The target is an SH3b domain-containing protein from Sphingopyxis.

Target sequence: MLSMTTALALAMQTAAVPAPPACPAGLAAGSARIWVYSAPSAGARKTAKLRPGSPLFICNANAGWLYVLYRDRRHSCPGTAAGLDLRYTSTCASGWLPRHRVAIVSR

Starting binder: QNSLLSKRVREKKDFYRKKIEEVVKGNEDAKEAFEEFMEFIEELMKNGGKVSDKTIISILKLGKEMYKEWVKSN

Modelled complex:
């Protein structure tokens, strides 16, 4: 008897969602500034804009949305191209972006 | 992954840096974004053991297209 959970686990592994304790690095992708949202929904409040090519750190996912942490004028966010250590997430700005607006670098 | 491949990636990086510098030259906001982008590329090249040269070159190409389009729209 094959388990339904086995098939789901394999599908989730192919999604390339990073595991703790670090958030992998990526870049904001687009030909214009990218809105950051307060929730993983197109109807959510827009809280910031990112410039194309801005580094960001991918710390969670929800369907077609990624939860990203990033540095700005008020947040040092000490991540690098190797990723962001979860112990420093409170130093970062954060929010949700559509998946297609993020180029994932480490993989 | 070795020094020979790193040399080729550095040549590609210098090529794309020069191209993008020209694109963003008259746009201070894009210049600042570009500087941060290039610092990130340098980090990838130094410490990105799992990031292939092909991936780095692809990211450089993406950068060129993004900044070209962004500056055209502004």
């Amino acid at each position: 008897m094959l388990s339904m959970t086995t098939a789901l686990a394999l599908a989730m592994q192919t999604a390339a969602v990073p595991a703790p304790p670090a958030c992998p690095a990526g870049l904001a992708a687009g030909s214009a500034r990218i809105w950051v949202y307060s929730a993983p929904s197109a109807g959510a409040r827009k809280t910031a804009k990112l410039r194309p090519g801005s580094p960001l750190f991918i710390c969670n996912a929800n369907a077609g949305w990624l939860y990203v942490l990033y540095r700005d004028r008020r947040h040092s966010c000490p991540g690098t191209a190797a990723g962001l250590d979860l112990r420093y997430t409170s130093t970062c700005a954060s929010g949700w972006l559509p998946r297609h607006r993020v180029a994932i670098v480490s993989r | 992954q070795n020094s020979l491949l790193s040399k080729r990636v550095r040549e590609k990086k210098d090529f794309y840096r020069k191209k993008i510098e020209e694109v963003v030259k008259g746009n201070e906001d894009a210049k600042e974004a570009f500087e941060e982008f290039m610092e990130f590329i340098e980090e990838l090249m130094k410490n990105g053991g799992k990031v292939s040269d092909k991936t780095i070159i692809s990211i450089l190409k993406l950068g060129k297209e993004m900044y070209k389009e962004w500056v055209k729209s502004n």

Nothing was measured in a lab: all structures were computed, and each outcome rests on how a prediction model scored the interface.

## Variant 1: Met66Ile, Trp70Tyr

Both swaps lay in the binder's third helix, where Met66 had packed against target Ala29, Gly30 and Pro52, and Trp70 against target Arg33, Arg51 and Pro52. Predicted affinity fell sharply, and the starting design remained the baseline. The model could not place the binder confidently, perhaps because both side chains covering target Pro52 from these positions had changed shape together.

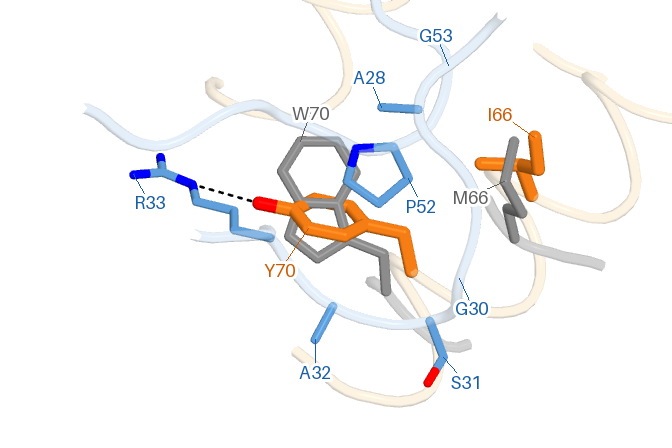
Met66Ile and Trp70Tyr near target Gly30, Arg33 and Pro52, with old side chains gray, new ones orange and target residues blue. Throughout, dashed lines are the polar contacts of just the one model drawn; the description keeps to bonds found in a majority of the models.

## Variant 2: Met38Phe, Asp53Glu, Trp70Tyr

Binder Met38 (helix 2) and Asp53 (helix 3) had no stable contact with the target, while Trp70 lay against target Arg33, Arg51 and Pro52. Predicted affinity rose, and all three swaps entered the baseline. Tyr70 packed against target Ala32, Arg33 and Pro52 and hydrogen-bonded to Arg33; the other two stayed off the interface. A ring with a polar tip may suit this site, though the gain belonged to the trio. Suspicion for variant 1 now leaned toward Ile66.

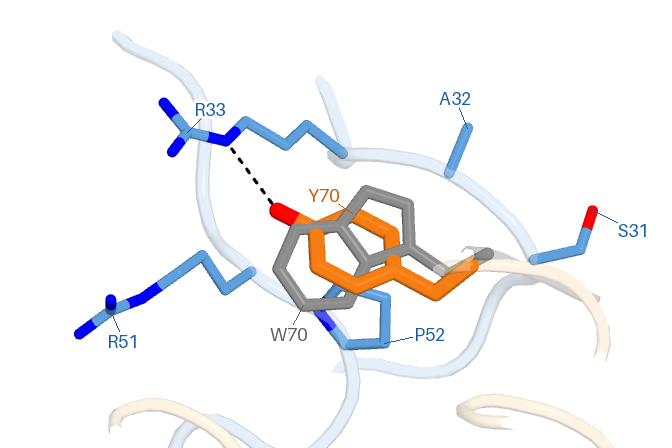
Trp70Tyr beside target Ala32, Arg33, Arg51 and Pro52.

## Variant 3: Glu36Trp, Tyr70Ser

In the binder's second helix, Glu36 had rested on target Pro55, and in the third, Tyr70 had covered target Ala32, Arg33 and Pro52. The variant was far inferior by the score and was dropped. No reliable binding position emerged. Serine probably left the ring's footprint bare, and tryptophan may have crowded Pro55.

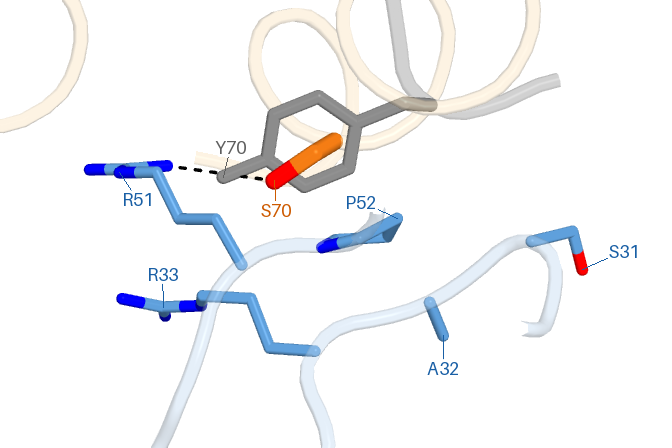
Tyr70Ser near target Ala32, Arg33 and Pro52.

## Variant 4: Asn47Glu, Ile59Phe

Binder Asn47, in helix 2, had only grazed target Ala82; Ile59, in helix 3, had touched target Val105. Predicted affinity increased, making this the new baseline. Glu47 packed against Ala82, Phe59 spanned target Leu27, Ala103 and Val105, and binder Phe40 gained target Gly26. The larger ring plausibly covered more of this hydrophobic strand surface, although Glu47 may also have contributed.

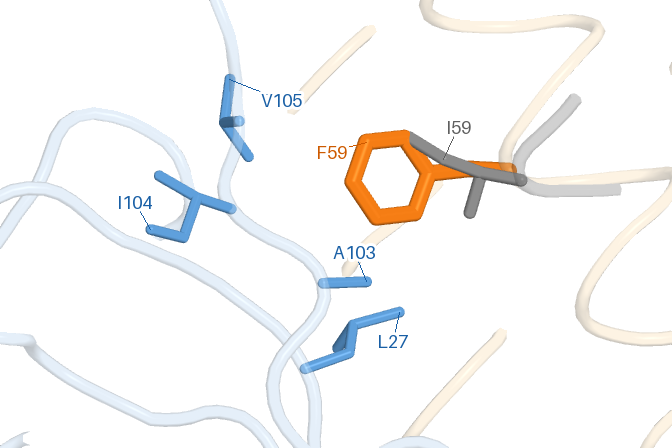
Ile59Phe beside target Leu27, Ala103 and Val105.

## Variant 5: Leu44Ser, Ser58Arg, Met66Ile

Binder Leu44 (helix 2) had packed against target Ala81 and Val105, and Met66 against target Ala29 and Pro52. Ser58 (helix 3) had no regular partner. Predicted affinity held about level, so the baseline stayed.

Ser44 hydrogen-bonded to the backbone of target Ala81, Arg58 reached target Val105 and hydrogen-bonded to Ser106, and Ile66 added target Leu27. The binder shifted, with its Phe37 leaving target Gly53 and its Phe40 trading target Ala25 and Gly26 for Phe57 and Thr80. Gains and losses apparently cancelled.

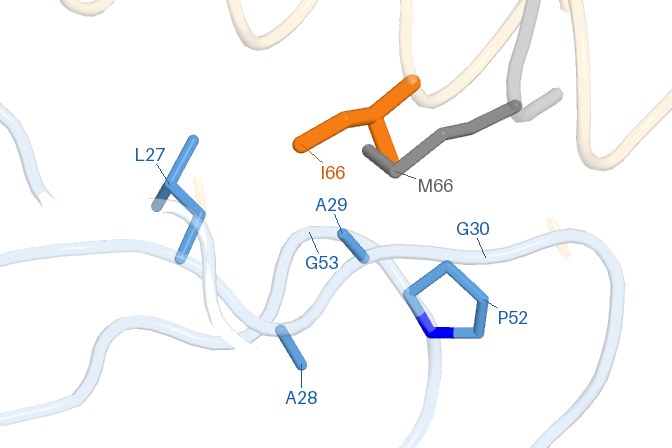
Met66Ile near target Leu27, Ala29 and Pro52.

## Variant 6: Glu43Asn, Leu44Ser, Tyr67Phe

Binder Glu43 (helix 2) had lain against target Thr80 and Ala81, next to Leu44 on Ala81 and Val105, and had hydrogen-bonded to the Ala81 backbone. Tyr67 (helix 3) had packed on target Pro52 and hydrogen-bonded to its backbone. The score was essentially unchanged, and the swaps were not kept.

With the binder repositioned, Asn43 merely brushed target Thr80 and Phe67 moved to target Gly53. Ser44 again bonded to the Ala81 backbone, possibly standing in for Glu43.

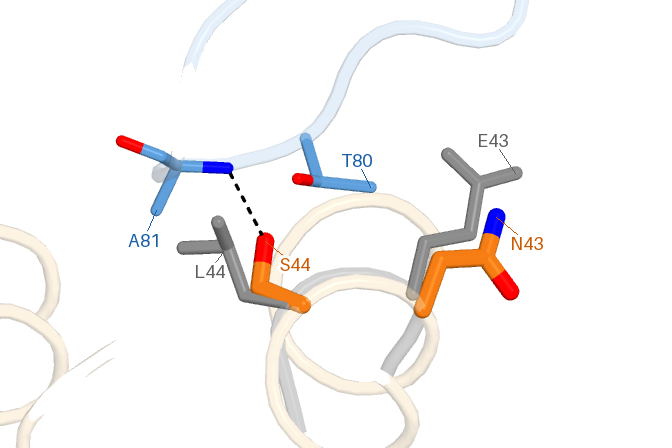
Leu44Ser and Glu43Asn by target Thr80 and Ala81, with the old binder overlaid on the new pose.

## Variant 7: Glu35Leu, Ser58Arg, Tyr67Phe

Neither binder Glu35 (helix 2) nor Ser58 had engaged the target consistently, whereas Tyr67 had bonded to the backbone of target Pro52. Predicted affinity decreased, and the variant was set aside. Leu35 found no partner, Arg58 hydrogen-bonded to the backbone of target Ile104, and Phe67 hardly reached Pro52. The new bond may not have repaid the loss of the tyrosine hydroxyl.

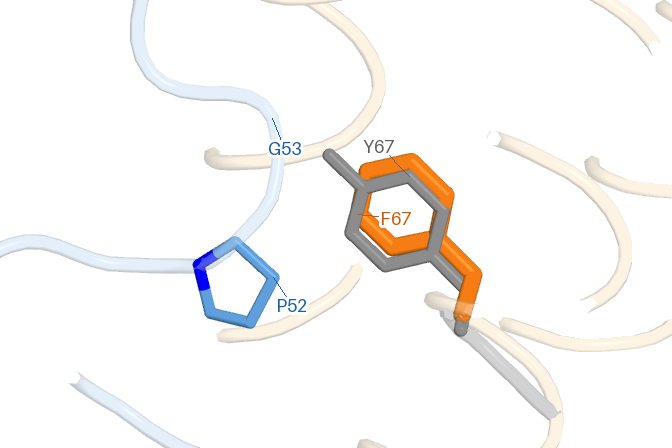
Tyr67Phe next to target Pro52 and Gly53.

## Variant 8: Glu43Asn, Met66Ile

These swaps replaced the binder's contacts with target Thr80 and Ala81 (Glu43) and with Ala29 and Pro52 (Met66). A steep fall in predicted affinity left the baseline in place. Asn43 lost steady contact, and Ile66 added target Leu27 as the binder moved. Binder Asp29 lost its backbone hydrogen bond with target Arg51, and Phe37 came off target Gly53. Branched isoleucine may have favored a different seating, with asparagine too short to hold the Ala81 loop.

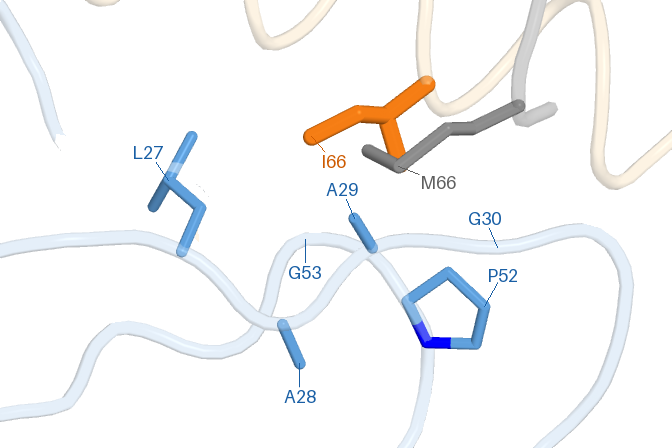
Met66Ile among target Leu27, Ala29, Pro52 and Gly53.

## Variant 9: Glu43Asn, Ser58Arg

Binder Glu43 had bonded to the backbone of target Ala81, and Ser58 had been free of lasting contacts. This pair was inferior by the score and was not adopted. Asn43 scarcely met Ala81, and binder Phe40 lost target Gly26. Arg58 bonded to the backbone of target Ile104, which seemingly could not offset the shorter reach at 43.

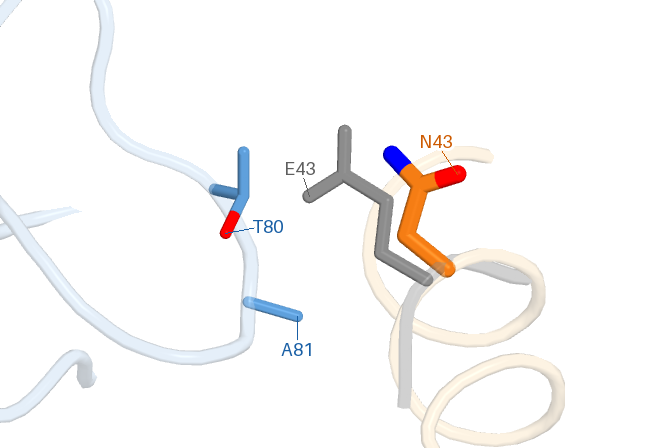
Glu43Asn beside target Thr80 and Ala81.

## Variant 10: Glu43Gln, Glu47Pro, Met66Leu

Binder Glu43 and Glu47 had together covered the target loop from Thr80 to Ala82, while Met66 touched target Ala29 and Pro52. Predicted affinity decreased greatly, and nothing was carried forward. The complex was too uncertain to read contacts from. Proline may have distorted helix 2, but the two milder swaps could not be cleared.

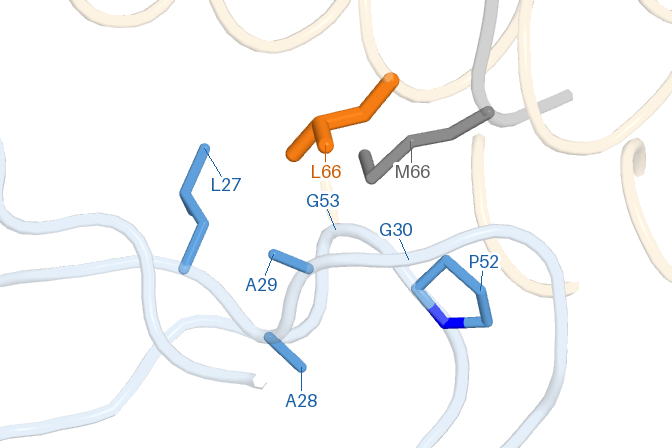
Met66Leu near target Ala29, Gly30 and Pro52.

## Variant 11: Ala33Thr, Thr55Tyr, Tyr70Leu

Binder Ala33 (helix 2) had sat against target Arg51, Thr55 (helix 3) had hydrogen-bonded to target Ser106, and Tyr70 had packed on target Ala32, Arg33 and Pro52. By the score, the baseline remained far superior. The variant had no dependable placement. Added bulk at 33 or 55, or the missing flat ring at 70, could each have been responsible.

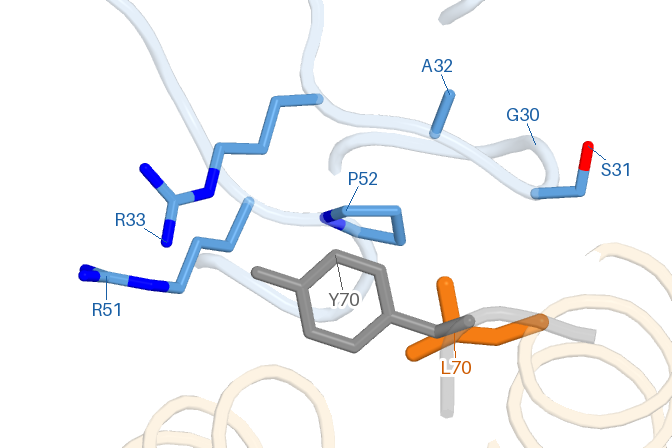
Tyr70Leu by target Ala32, Arg33 and Pro52.

## Variant 12: Ala33Glu, Phe37His, Leu62Gln

In the binder's second helix, Ala33 had touched target Arg51 and Phe37 had covered target Leu27 and Gly53. Leu62, in the third, had skimmed target Ala103. Predicted affinity fell a long way, and the swaps were discarded. The model settled on no trustworthy arrangement. Making three nonpolar positions polar probably weakened hydrophobic packing, whatever attraction Glu33 offered Arg51.

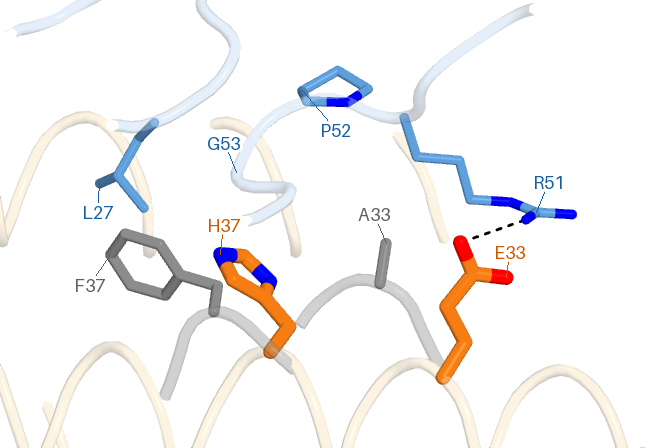
Phe37His and Ala33Glu near target Leu27, Arg51 and Gly53.

## Variant 13: Ser58Arg, Tyr67Phe

This was variant 7 without Glu35Leu: binder Ser58 had no fixed partner, and Tyr67 had bonded to target Pro52. The decrease in predicted affinity was large, so the baseline stood. No confident complex formed. The lost hydroxyl was again a candidate, but contacts did not explain why Leu35, away from the interface, had softened the fall.

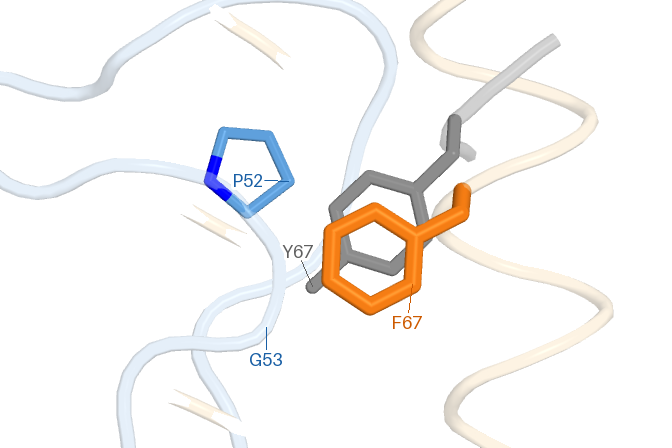
Tyr67Phe by target Pro52 and Gly53.

## Variant 14: Glu36Gly, Tyr67Trp, Glu69Leu

Binder Glu36 had touched target Pro55, Tyr67 had bonded to target Pro52, and Glu69 (helix 3) had rested on target Ser31. The variant proved much inferior by the score and went no further. Its position on the target was unresolved. Glycine may have loosened helix 2, and tryptophan may have been unable to reproduce tyrosine's hydrogen bond.

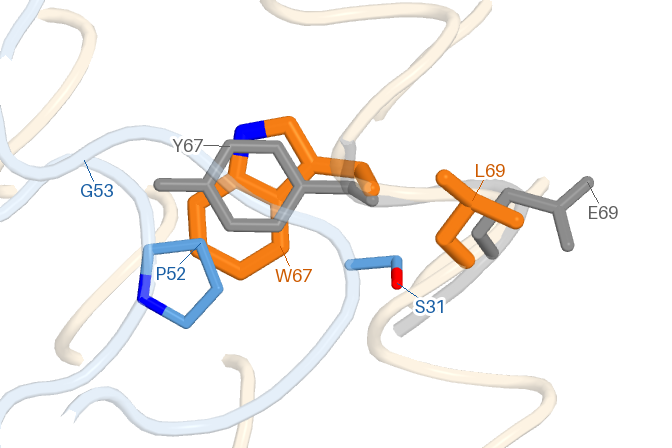
Tyr67Trp and Glu69Leu near target Ser31, Pro52 and Gly53, with the variant overlaid on the earlier design's pose.

## Variant 15: Lys31Glu, Met66Ile, Tyr67Phe

Binder Lys31 (helix 2) had made no persistent contact, while Met66 and Tyr67 had both met target Pro52. Predicted affinity fell heavily, leaving the baseline untouched. Glu31 stayed clear of the target, Ile66 added target Leu27, and Phe67 slid to target Gly53. Binder Phe37 and Phe40 both lost baseline contacts, suggesting that altering the pair at Pro52 had also unseated helix 2.

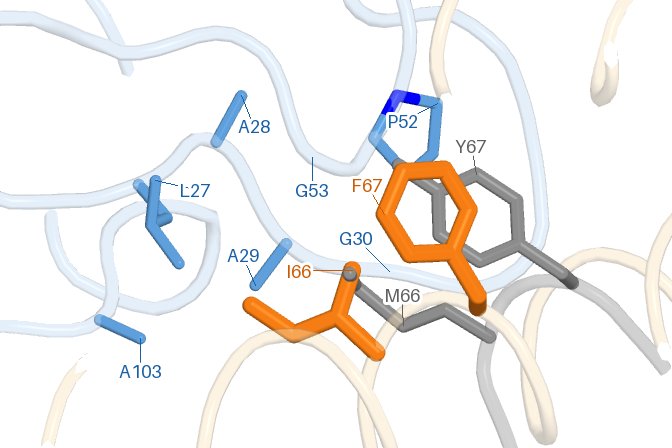
Met66Ile and Tyr67Phe around target Leu27, Ala29, Pro52 and Gly53.

## Variant 16: Glu32Arg, Glu43Tyr, Val51Leu

Binder Glu32 (helix 2) had formed a salt bridge with target Arg51, Glu43 had bonded to target Ala81, and Val51, in a loop, had lightly touched target Val105. The variant scored as far inferior and was abandoned. It could not be positioned with confidence. Repulsion between the new arginine and target Arg51 was a likely cause, though it was not isolated.

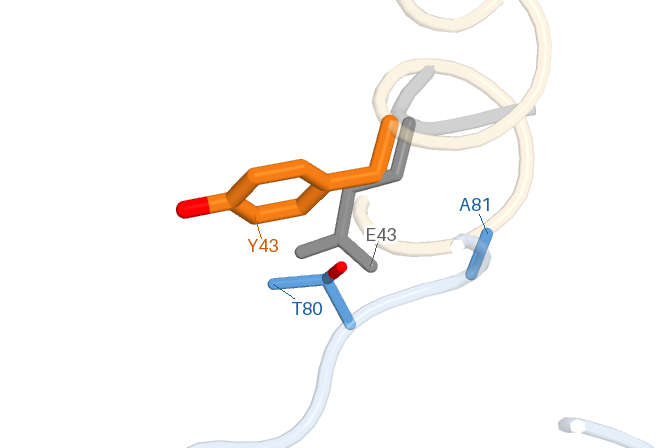
Glu43Tyr by target Thr80 and Ala81, with the variant superimposed on the earlier design's pose.

## Variant 17: Ser58Arg, Met66Ile

This was variant 5 with binder Leu44 retained. Ser58 had lacked a steady partner, and Met66 had lain on target Ala29 and Pro52. Predicted affinity decreased sharply, and the baseline was kept.

Arg58 touched target Val105 without its Ser106 hydrogen bonds, and Ile66 again added target Leu27. The binder shifted, losing the backbone bond between its Asp29 and target Arg51 and its packing on target Gly53 and Pro55. Ser44 had therefore made the difference in variant 5, perhaps by securing the shifted binder to target Ala81.

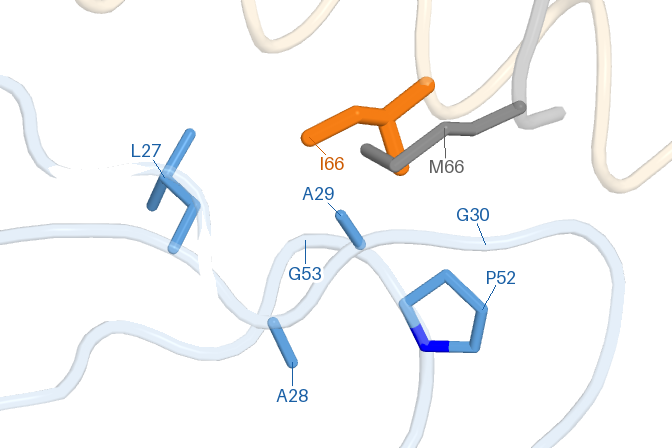
Met66Ile against target Leu27, Ala29 and Pro52.

## Variant 18: Glu43Lys, Tyr70Phe

Binder Glu43 had held target Thr80 and Ala81, and Tyr70 had packed against target Ala32, Arg33 and Pro52. There was a large fall in predicted affinity, and neither swap survived. The model offered no credible binding mode. Charge reversal at 43 may have broken the Ala81 bond. The hydroxyl at 70 could also have mattered, although its hydrogen bond to Arg33 was no longer evident in this baseline.

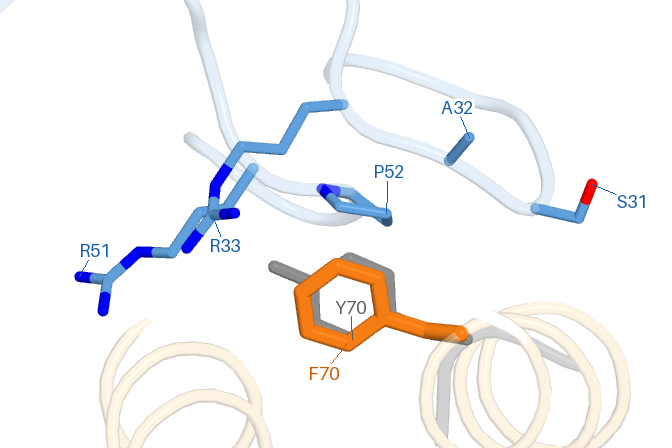
Tyr70Phe near target Ala32, Arg33 and Pro52.

## Variant 19: Asp29Gln, Phe59Val

Binder Asp29 (helix 2) had salt-bridged target Arg33 and Arg51, with a backbone hydrogen bond to the latter. Phe59 had covered target Leu27, Ala103 and Val105. The result was far inferior by the score, so the baseline did not change. No firm placement was found, plausibly because a charge pairing and a broad hydrophobic contact had been removed together.

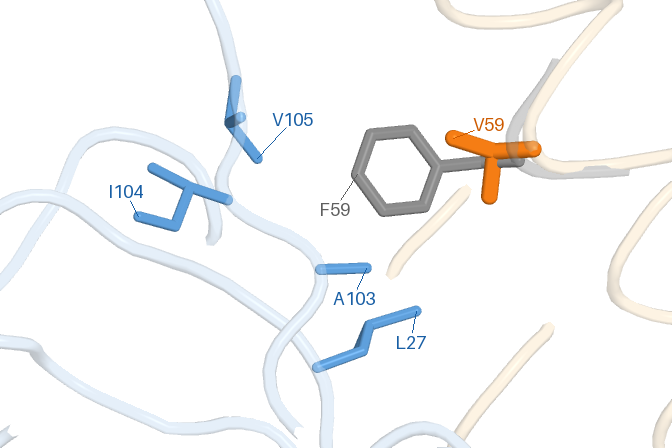
Phe59Val near target Leu27, Ala103 and Val105, with the variant overlaid on the earlier design's pose.

## The resulting design

Variant 4 was the best overall, carrying Met38Phe, Asn47Glu, Asp53Glu, Ile59Phe and Trp70Tyr. Its predicted affinity was far above that of the start, and its interface was modelled with confidence.

Final binder: QNSLLSKRVREKKDFYRKKIEEVVKGNEDAKEAFEEFFEFIEELMKEGGKVSEKTIISFLKLGKEMYKEYVKSN

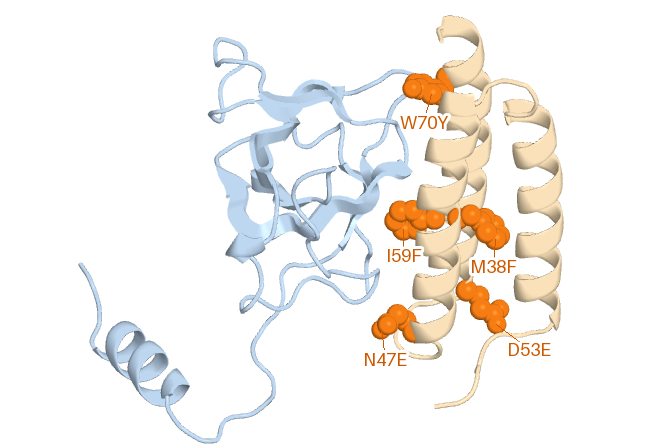
The whole final complex, with the target pale blue, the binder pale orange and side chains that differ from the start as orange spheres.

## What the target wants

Swaps always came in groups, so preferences at single positions are inferences. The predictions favored large nonpolar side chains over the target's strands: binder Phe37 on Leu27 and Gly53, Phe59 on Leu27, Ala103 and Val105, and Phe40, never swapped, spanning Ala25 to Leu27, Pro55, Ala81 and Val105. They also favored acidic binder residues at 29 and 32 facing target Arg33 and Arg51, with a small Ala33 alongside.

Around target Pro52, the preferred binder set was a flexible Met66, a hydrogen-bonding Tyr67 and an aromatic at 70, with tyrosine in the best design. At the target's Thr80 to Ala82 loop, it was long glutamates at 43 and 47 with Leu44 between them. Ser44 accompanied both variants that tolerated changes at 43, 66 or 67, but neither surpassed the baseline.

The predictions argued against reversing those acidic charges, making the hydrophobic face polar, shrinking the rings at 59 and 70, or putting proline or glycine in helix 2. Binder Arg58 and Ile66 repeatedly made new contacts without raising predicted affinity, so an added contact should be weighed against what it displaces.